A nanobody against a tetratricopeptide repeat protein from Fusobacterium necrophorum

The nanobody covers a helical surface on a tetratricopeptide repeat protein from Fusobacterium necrophorum, where aspartates and glutamates lie among aromatic and aliphatic side chains. All structures and binding effects described here are computed, and none is measured.

Target sequence: MNKAIDLADDIVSVTQAYCILGEYYFIHRNYQEAFSCFSWILDRAEDLEEEFDDLLSEEINRADVLLELMERYSLHG

Starting nanobody: QVQLVESGGGLVQAGGSLRLSCAASGFTIRPSMMRWYRQAPGKEREWVAAIFVRRGKPYYADSVKGRFTISRDNAKNTVYLQMNSLKPEDTAVYYCNVVEMGPTPSYDQYWGQGTQVTVSA

The two are predicted to dock like this:
């Protein structure tokens, strides 16, 4: 998982990889790791949207939905 | 060293309003997400609201949606919680929380010491 991220050489590929990794962590109930991946994406979402328009909109939306779900249901851990 | 200072708590009658503040300083990298939690006596701490410092999109627990508004002042590294239409069940110690984010994903978070909010019937 982390090896694919280490090999990514641009921000688009890195963002896509963190979305996949975040979902992997979420499915395996590694909620802190999932949260960190999704919050990384959301923390820079405006920059991504400004530079790439809607290219990463699915990744941003997925991170947004799953991060909010984790907050609402106190998924920690 | 990251420090969070909450203020604005107090005693208010039901239906009233309070505005909480959380001033943050001492980040090694930068703040990413700031959150409010609350804990009533005998209950577990619960999430109330969150906002990304850079994105500005707010998130709310269902119990406070429509009554509370989280906002930010990035120049002051300060987050606010405007609490309107307060109910006795909002009585709790309110805690500020901040997540710090670097160039790679991390889950480094810090807590304030809390500010008491008491809503009388």
């Amino acid at each position: 998982m982390n090896k694919a991220i280490d090999l990514a050489d641009d921000i688009v590929s890195v963002t896509q990889a963190y979305c996949i990794l975040g979902e992997y962590y979420f499915i395996h109930r590694n909620y802190q790791e999932a949260f960190s991946c999704f919050s990384w994406i959301l923390d820079r979402a405006e920059d991504l949207e400004e530079e790439f328009d809607d290219l990463l909109s699915e990744e941003i939306n997925r991170a947004d939905v799953l991060l909010e779900l984790m907050e609402r249901y106190s998924l920690h851990g | 060293q990251v420090q969070l200072v909450e203020s604005g708590g107090g005693l208010v009658q039901a239906g009233g309003s309070l505005r909480l503040s959380c001033a943050a300083s001492g980040f090694t990298i930068r703040p990413s997400m700031m959150r409010w939690y609350r804990q009533a006596p005998g209950k577990e701490r619960e999430w109330v609201a969150a906002i990304f410092v850079r994105r500005g999109k707010p998130y709310y627990a269902d119990s406070v949606k429509g009554r509370f508004t989280i906002s930010r002042d990035n120049a002051k590294n300060t987050v606010y919680l405007q609490m309107n239409s307060l109910k006795p069940e909002d009585t709790a110690v309110y805690y500020c929380n901040v997540v710090e984010m670097g160039p790679t994903p991390s889950y480094d978070q810090y807590w304030g010491q809390g500010t008491q909010v008491t809503v009388s019937a």

Numbering is sequential along each chain, with no antibody scheme. Every substitution is in the binder, and each design is built from and compared with the baseline, the best design so far.

The first design combines R55Y and Y59G in CDR2 with Y107D in CDR3, and is predicted to bind far worse. In the baseline, binder Arg55 forms a salt bridge with target Asp64, binder Tyr59 hydrogen-bonds to the same aspartate, and binder Tyr107 rests against target Gln32 and Phe35. The variant has no reliable placement. Losing two aromatic rings may be the cost, but the three changes cannot be separated.

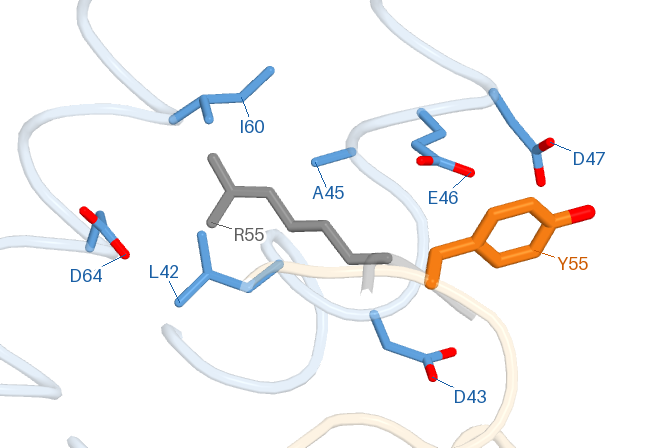
R55Y overlaid on the baseline pose near target Leu42, Ala45 and Asp64, with the old side chain gray, the new one orange and target residues blue. Dashes in these pictures mark polar contacts in a single prediction; the text goes by what most predictions agree on, which may be fewer bonds.

With G102A and Y107R, both in CDR3, the design ranks much lower, and its position is uncertain. Binder Gly102 only grazes target Trp40 and Arg44, so its contacts explain little. Arginine at 107 puts a flexible, charged chain where a ring meets target Phe35, plausibly a poorer match.

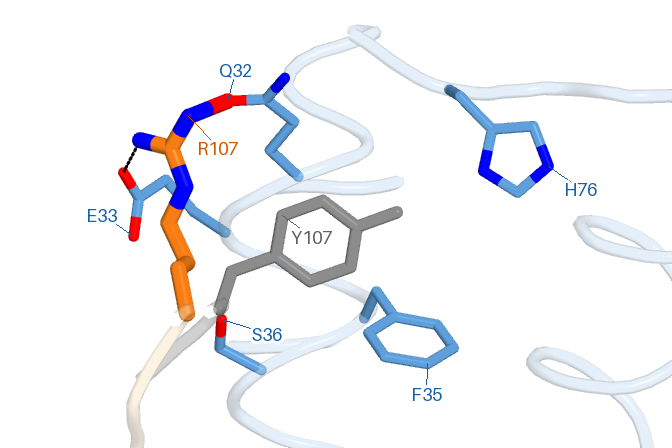
Y107R with target Gln32, Phe35 and Ser36.

Pairing R55Y with E100Q is predicted to strengthen binding. Binder Tyr55 gives up the salt bridge to target Asp64 but still lies against Leu42 and Ala45, a nonpolar patch suited to a ring. Position 100 in CDR3 makes no lasting contact as either residue, though its neighbor Met101 now also reaches target Ser36 and Asp43. Removing a negative charge near an acidic surface may help. Both substitutions enter the baseline.

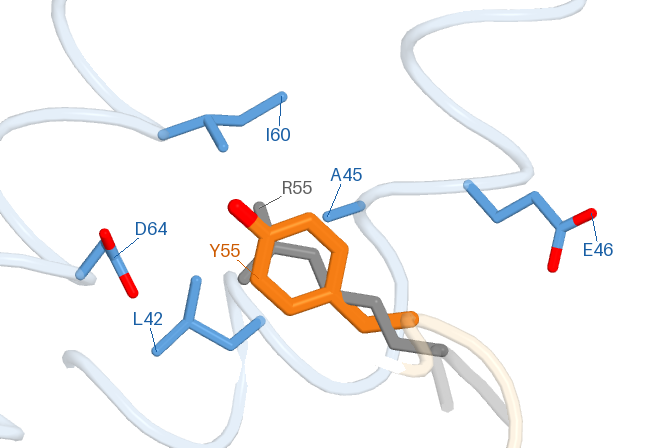
R55Y with target Leu42, Ala45, Glu46 and Asp64.

R35L together with Y107R is predicted to weaken binding sharply, and no dependable pose emerges. Binder Arg35 in CDR1 pairs with target Glu71, which leucine cannot do. The design also gives up the ring at 107, by now touching target Gln32, Phe35 and Ser36, so either loss could matter.

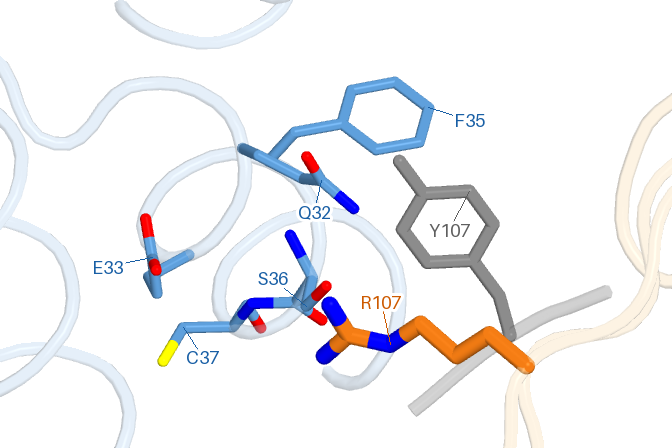
Y107R overlaid on the baseline pose near target Gln32, Phe35 and Ser36.

A design carrying R54Y, T104P and Y107L ranks far lower and cannot be placed with confidence. Tyrosine removes the salt bridges from binder Arg54 in CDR2 to target Glu46 and Asp47. Proline may constrain CDR3 where threonine only brushes target Tyr18 and Trp40. Leucine keeps position 107 hydrophobic but lacks a flat face for target Phe35.

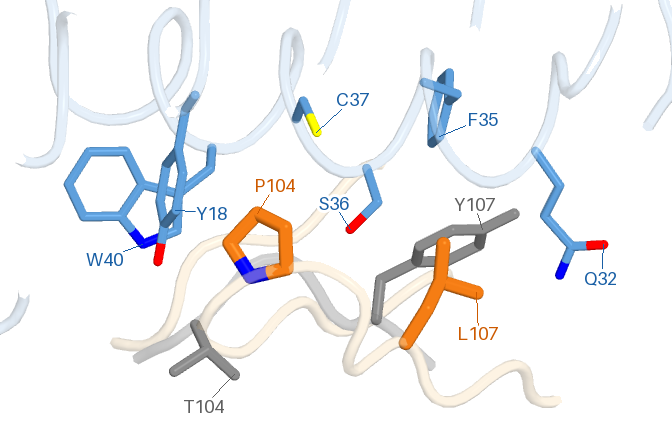
Y107L and T104P with target Tyr18, Phe35, Ser36 and Trp40.

Y55R with T104D ranks about level with the baseline. The restored binder Arg55 regains target Asp64 and loses Leu42, while binder Arg54 adds a salt bridge to target Glu50. Like threonine, aspartate at 104 scarcely meets target Tyr18 and Trp40. Position 55 seems to accept either ion pairing or nonpolar contact, which cautions against crediting the earlier gain to tyrosine alone. The baseline keeps Tyr55 and Thr104.

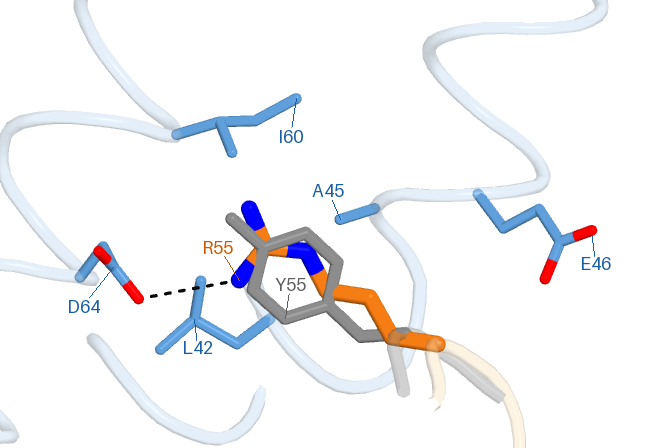
Y55R with target Leu42, Ala45 and Asp64.

Combining S32N and P105F is predicted to bind much worse, with no settled pose. Binder Ser32 in CDR1 hydrogen-bonds to target Asp43, and binder Pro105 nestles among target Tyr18, Ser36, Cys37 and Trp40. Both replacements are larger and may crowd these sites, and phenylalanine also gives up proline's backbone rigidity.

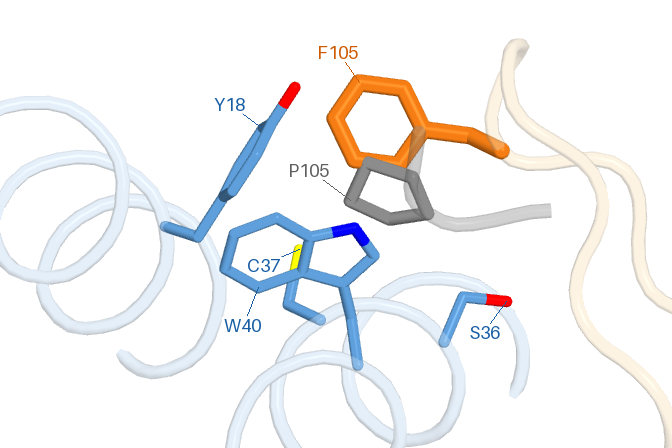
P105F overlaid on the baseline pose near target Tyr18, Ser36, Cys37 and Trp40.

Y59N and M101L together drop the design far down the ranking and leave its placement unresolved. Asparagine is probably too short to reproduce the contacts of binder Tyr59 with target Asp64 and Glu68. Binder Met101 lies along target Ser36, Ser39, Trp40 and Asp43, a surface that branched leucine may follow less easily.

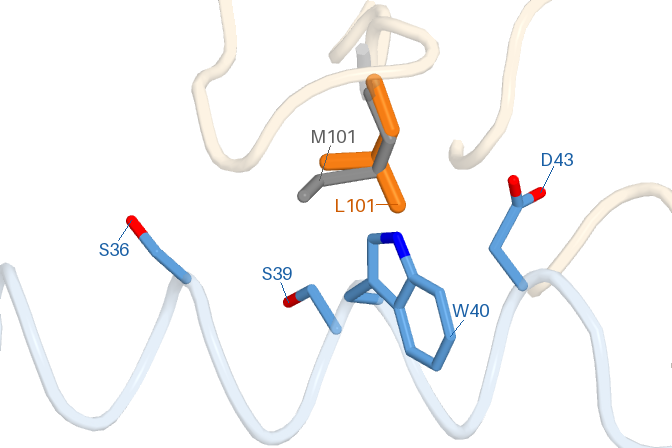
M101L overlaid on the baseline pose near target Ser36, Ser39, Trp40 and Asp43.

For S32T, R35E and F52A, the prediction is far weaker binding, without a trustworthy pose. Alanine removes the CDR2 ring that covers target Ser39, Leu42, Asp43 and Leu67. Glutamate at 35 would face target Glu71 with a like charge, and threonine adds a methyl group beside target Asp43. Any of these could contribute.

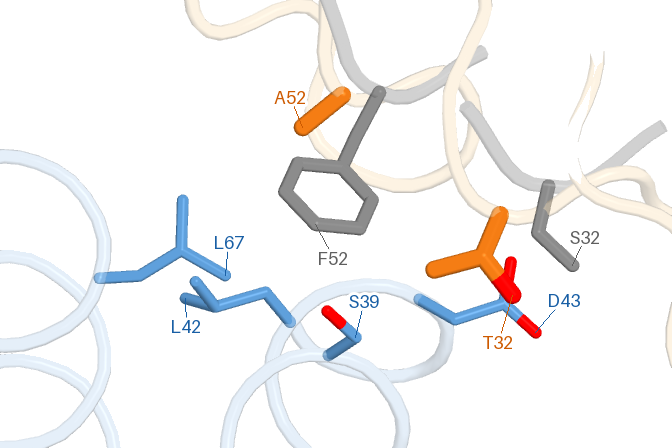
F52A and S32T overlaid on the baseline pose near target Ser39, Leu42, Asp43 and Leu67.

The set R30K, R35K and G102E also ranks far lower and finds no clear position. In CDR1, binder Arg30 and Arg35 pair with target Asp43 and Glu71, respectively. Lysine keeps the charge but has less reach and fewer hydrogen-bond donors. Glutamate at 102 adds bulk and charge beside target Trp40, so the lysines cannot be singled out.

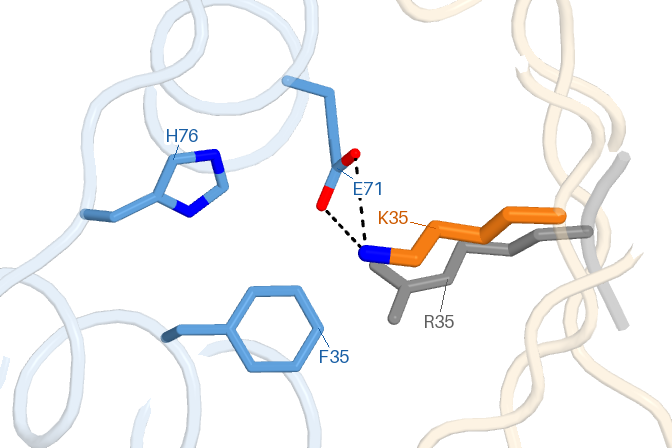
R35K with target Phe35, Glu71 and His76.

M33Y with P103D is predicted to bind better. In CDR1, binder Met33 touches only target Phe35, whereas Tyr33 also reaches Leu67 and Glu71 and hydrogen-bonds to the glutamate. A ring tipped with a hydroxyl suits this meeting of nonpolar and acidic residues, and is the likelier source of the gain. Binder Asp103 keeps the backbone hydrogen bond that proline makes to target Trp40. Meanwhile binder Tyr55 shifts away from target Leu42 and hydrogen-bonds to Glu49. Both substitutions are carried forward.

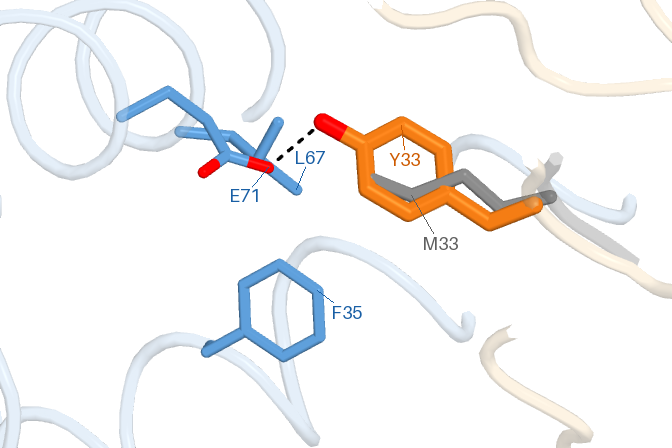
M33Y with target Phe35, Leu67 and Glu71.

S32E plus F52S is predicted to weaken binding greatly, and the pose becomes uncertain. Binder Ser32 touches target Asp43 only lightly in this baseline, but glutamate would set two negative charges side by side. Serine at 52, like alanine earlier, is probably too small to cover target Leu42 and Leu67.

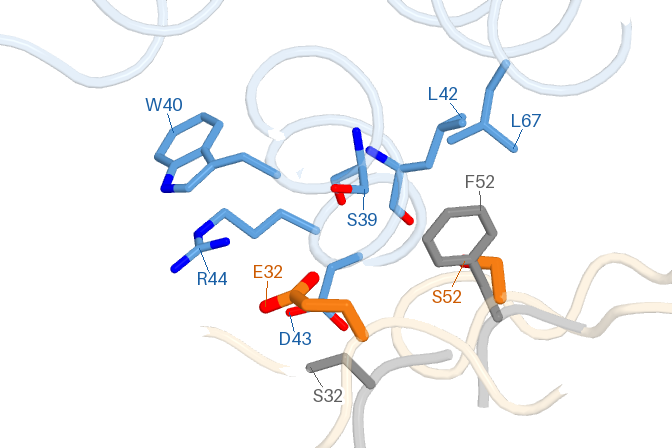
F52S and S32E overlaid on the baseline pose near target Leu42, Asp43 and Leu67.

With R35G and Y59H, the design ranks far below the baseline. Glycine loses the salt bridge to target Glu71, and binder Tyr33 loses its contact with target Phe35. Binder His59 hydrogen-bonds to target Asp64 and Glu71 but does not touch Leu67 as tyrosine does. The extra hydrogen bond apparently cannot make up for the lost ion pair and nonpolar contacts.

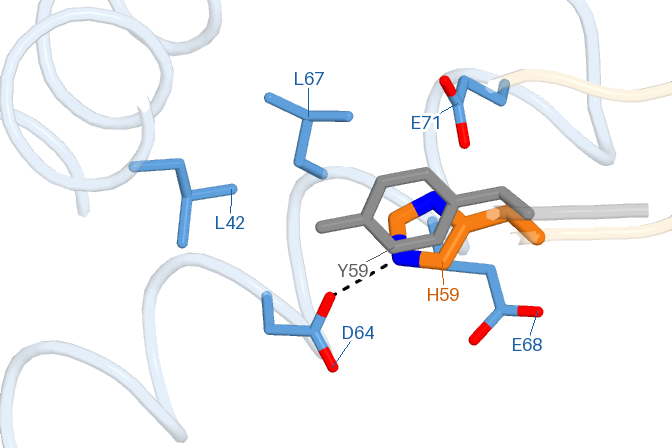
Y59H with target Asp64, Leu67, Glu68 and Glu71.

R35Y and R54H are together predicted to bind far worse, with no convincing placement. The binder's two arginines pair with target Glu71 and Asp47, respectively. Tyrosine is neutral and histidine mostly so, which probably costs both salt bridges.

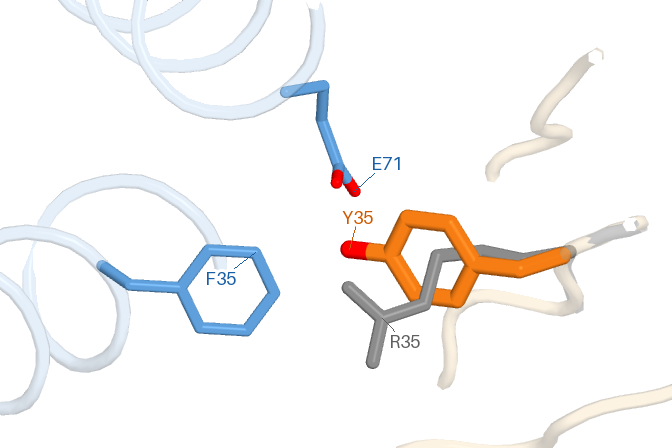
R35Y overlaid on the baseline pose near target Phe35 and Glu71.

The combination of I29K, R30P and G102S ranks higher. Neither Lys29 nor Pro30 in CDR1 holds a contact, and the Arg30 being replaced only skims target Asp43 in this baseline. Binder Ser102 stays at the fringe of target Trp40 and Arg44, like glycine. Elsewhere, binder Ser32 settles against target Asp43 and binder Tyr55 reaches target Ile60. Contacts at the substituted positions do not explain the gain, though a change in loop shape might. All three join the baseline.

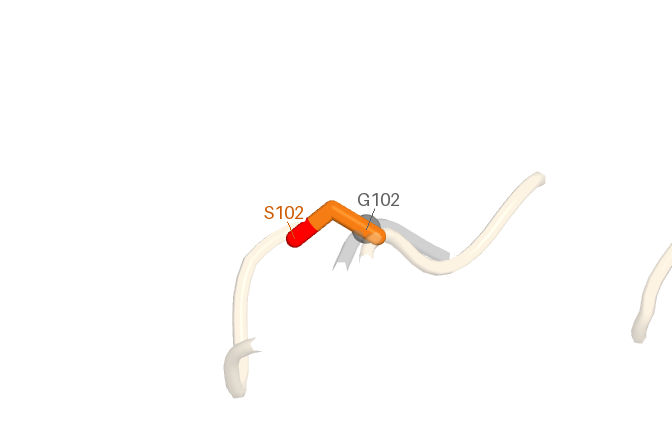
G102S, with no target residue near enough to be drawn.

Y33S, Y59F and D103N together are predicted to bind much worse. Binder Ser33 loses the tyrosine's hold on target Phe35, Leu67 and Glu71. Binder Phe59 still meets target Asp64 and Glu68, but loses Leu67 and has no hydroxyl to bond with the aspartate. Binder Asn103 retains the backbone bond to target Trp40, so the tyrosine replacements are the likelier causes.

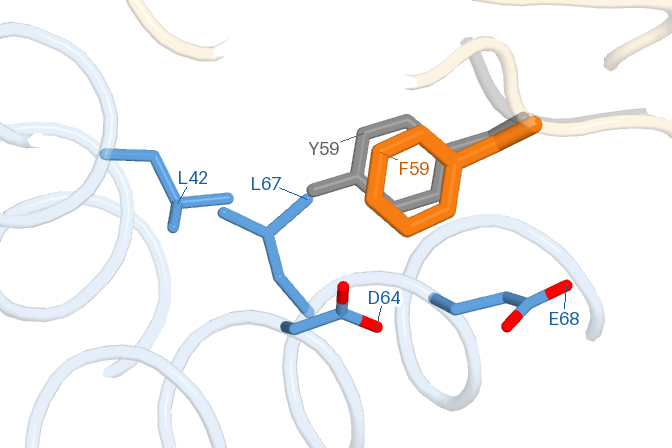
Y59F with target Asp64, Leu67 and Glu68.

The best design overall carries I29K, R30P, M33Y, R55Y, E100Q, G102S and P103D. It is predicted to bind far better than the start, and its interface is modelled with confidence.

Final nanobody: QVQLVESGGGLVQAGGSLRLSCAASGFTKPPSYMRWYRQAPGKEREWVAAIFVRYGKPYYADSVKGRFTISRDNAKNTVYLQMNSLKPEDTAVYYCNVVQMSDTPSYDQYWGQGTQVTVSA

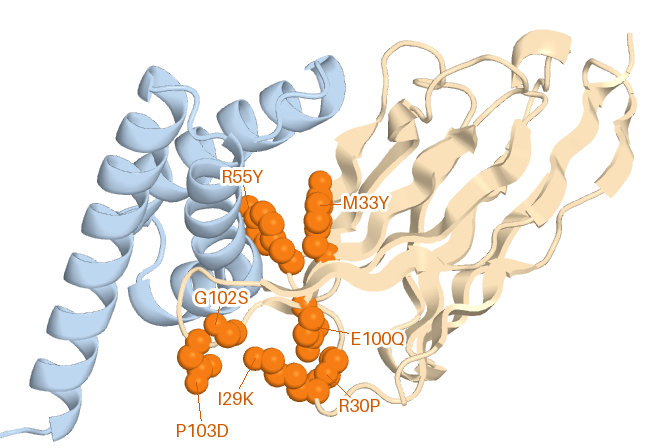
The final complex, with the target pale blue, the binder pale orange and side chains that differ from the start as orange spheres.

Against this target, the predictions favor aromatic rings over the nonpolar patches, with hydroxyls or positive charges reaching nearby acids. Binder Tyr33 and Tyr59 do both jobs, touching target Leu67 while hydrogen-bonding to Glu71 and Asp64, respectively. Binder Phe52 covers target Leu42 and Leu67, and binder Tyr107 meets target Phe35. Arginine is favored at 35, opposite target Glu71, and at 54, opposite target Asp47. Small Ser32 suits target Asp43, while flexible Met101 and compact Pro105 fit around target Trp40.

There appears to be more freedom at 55, which takes tyrosine or arginine, at 103, which bonds through its backbone, and at peripheral 29, 30, 100 and 104. The predictions disfavor replacing the rings at 33, 52, 59 and 107 with smaller or charged residues, replacing Arg35 or Arg54, and adding bulk at 32 or 105. Because every design changes several residues at once, these preferences are inferences from combinations, and firmest where a pattern recurs.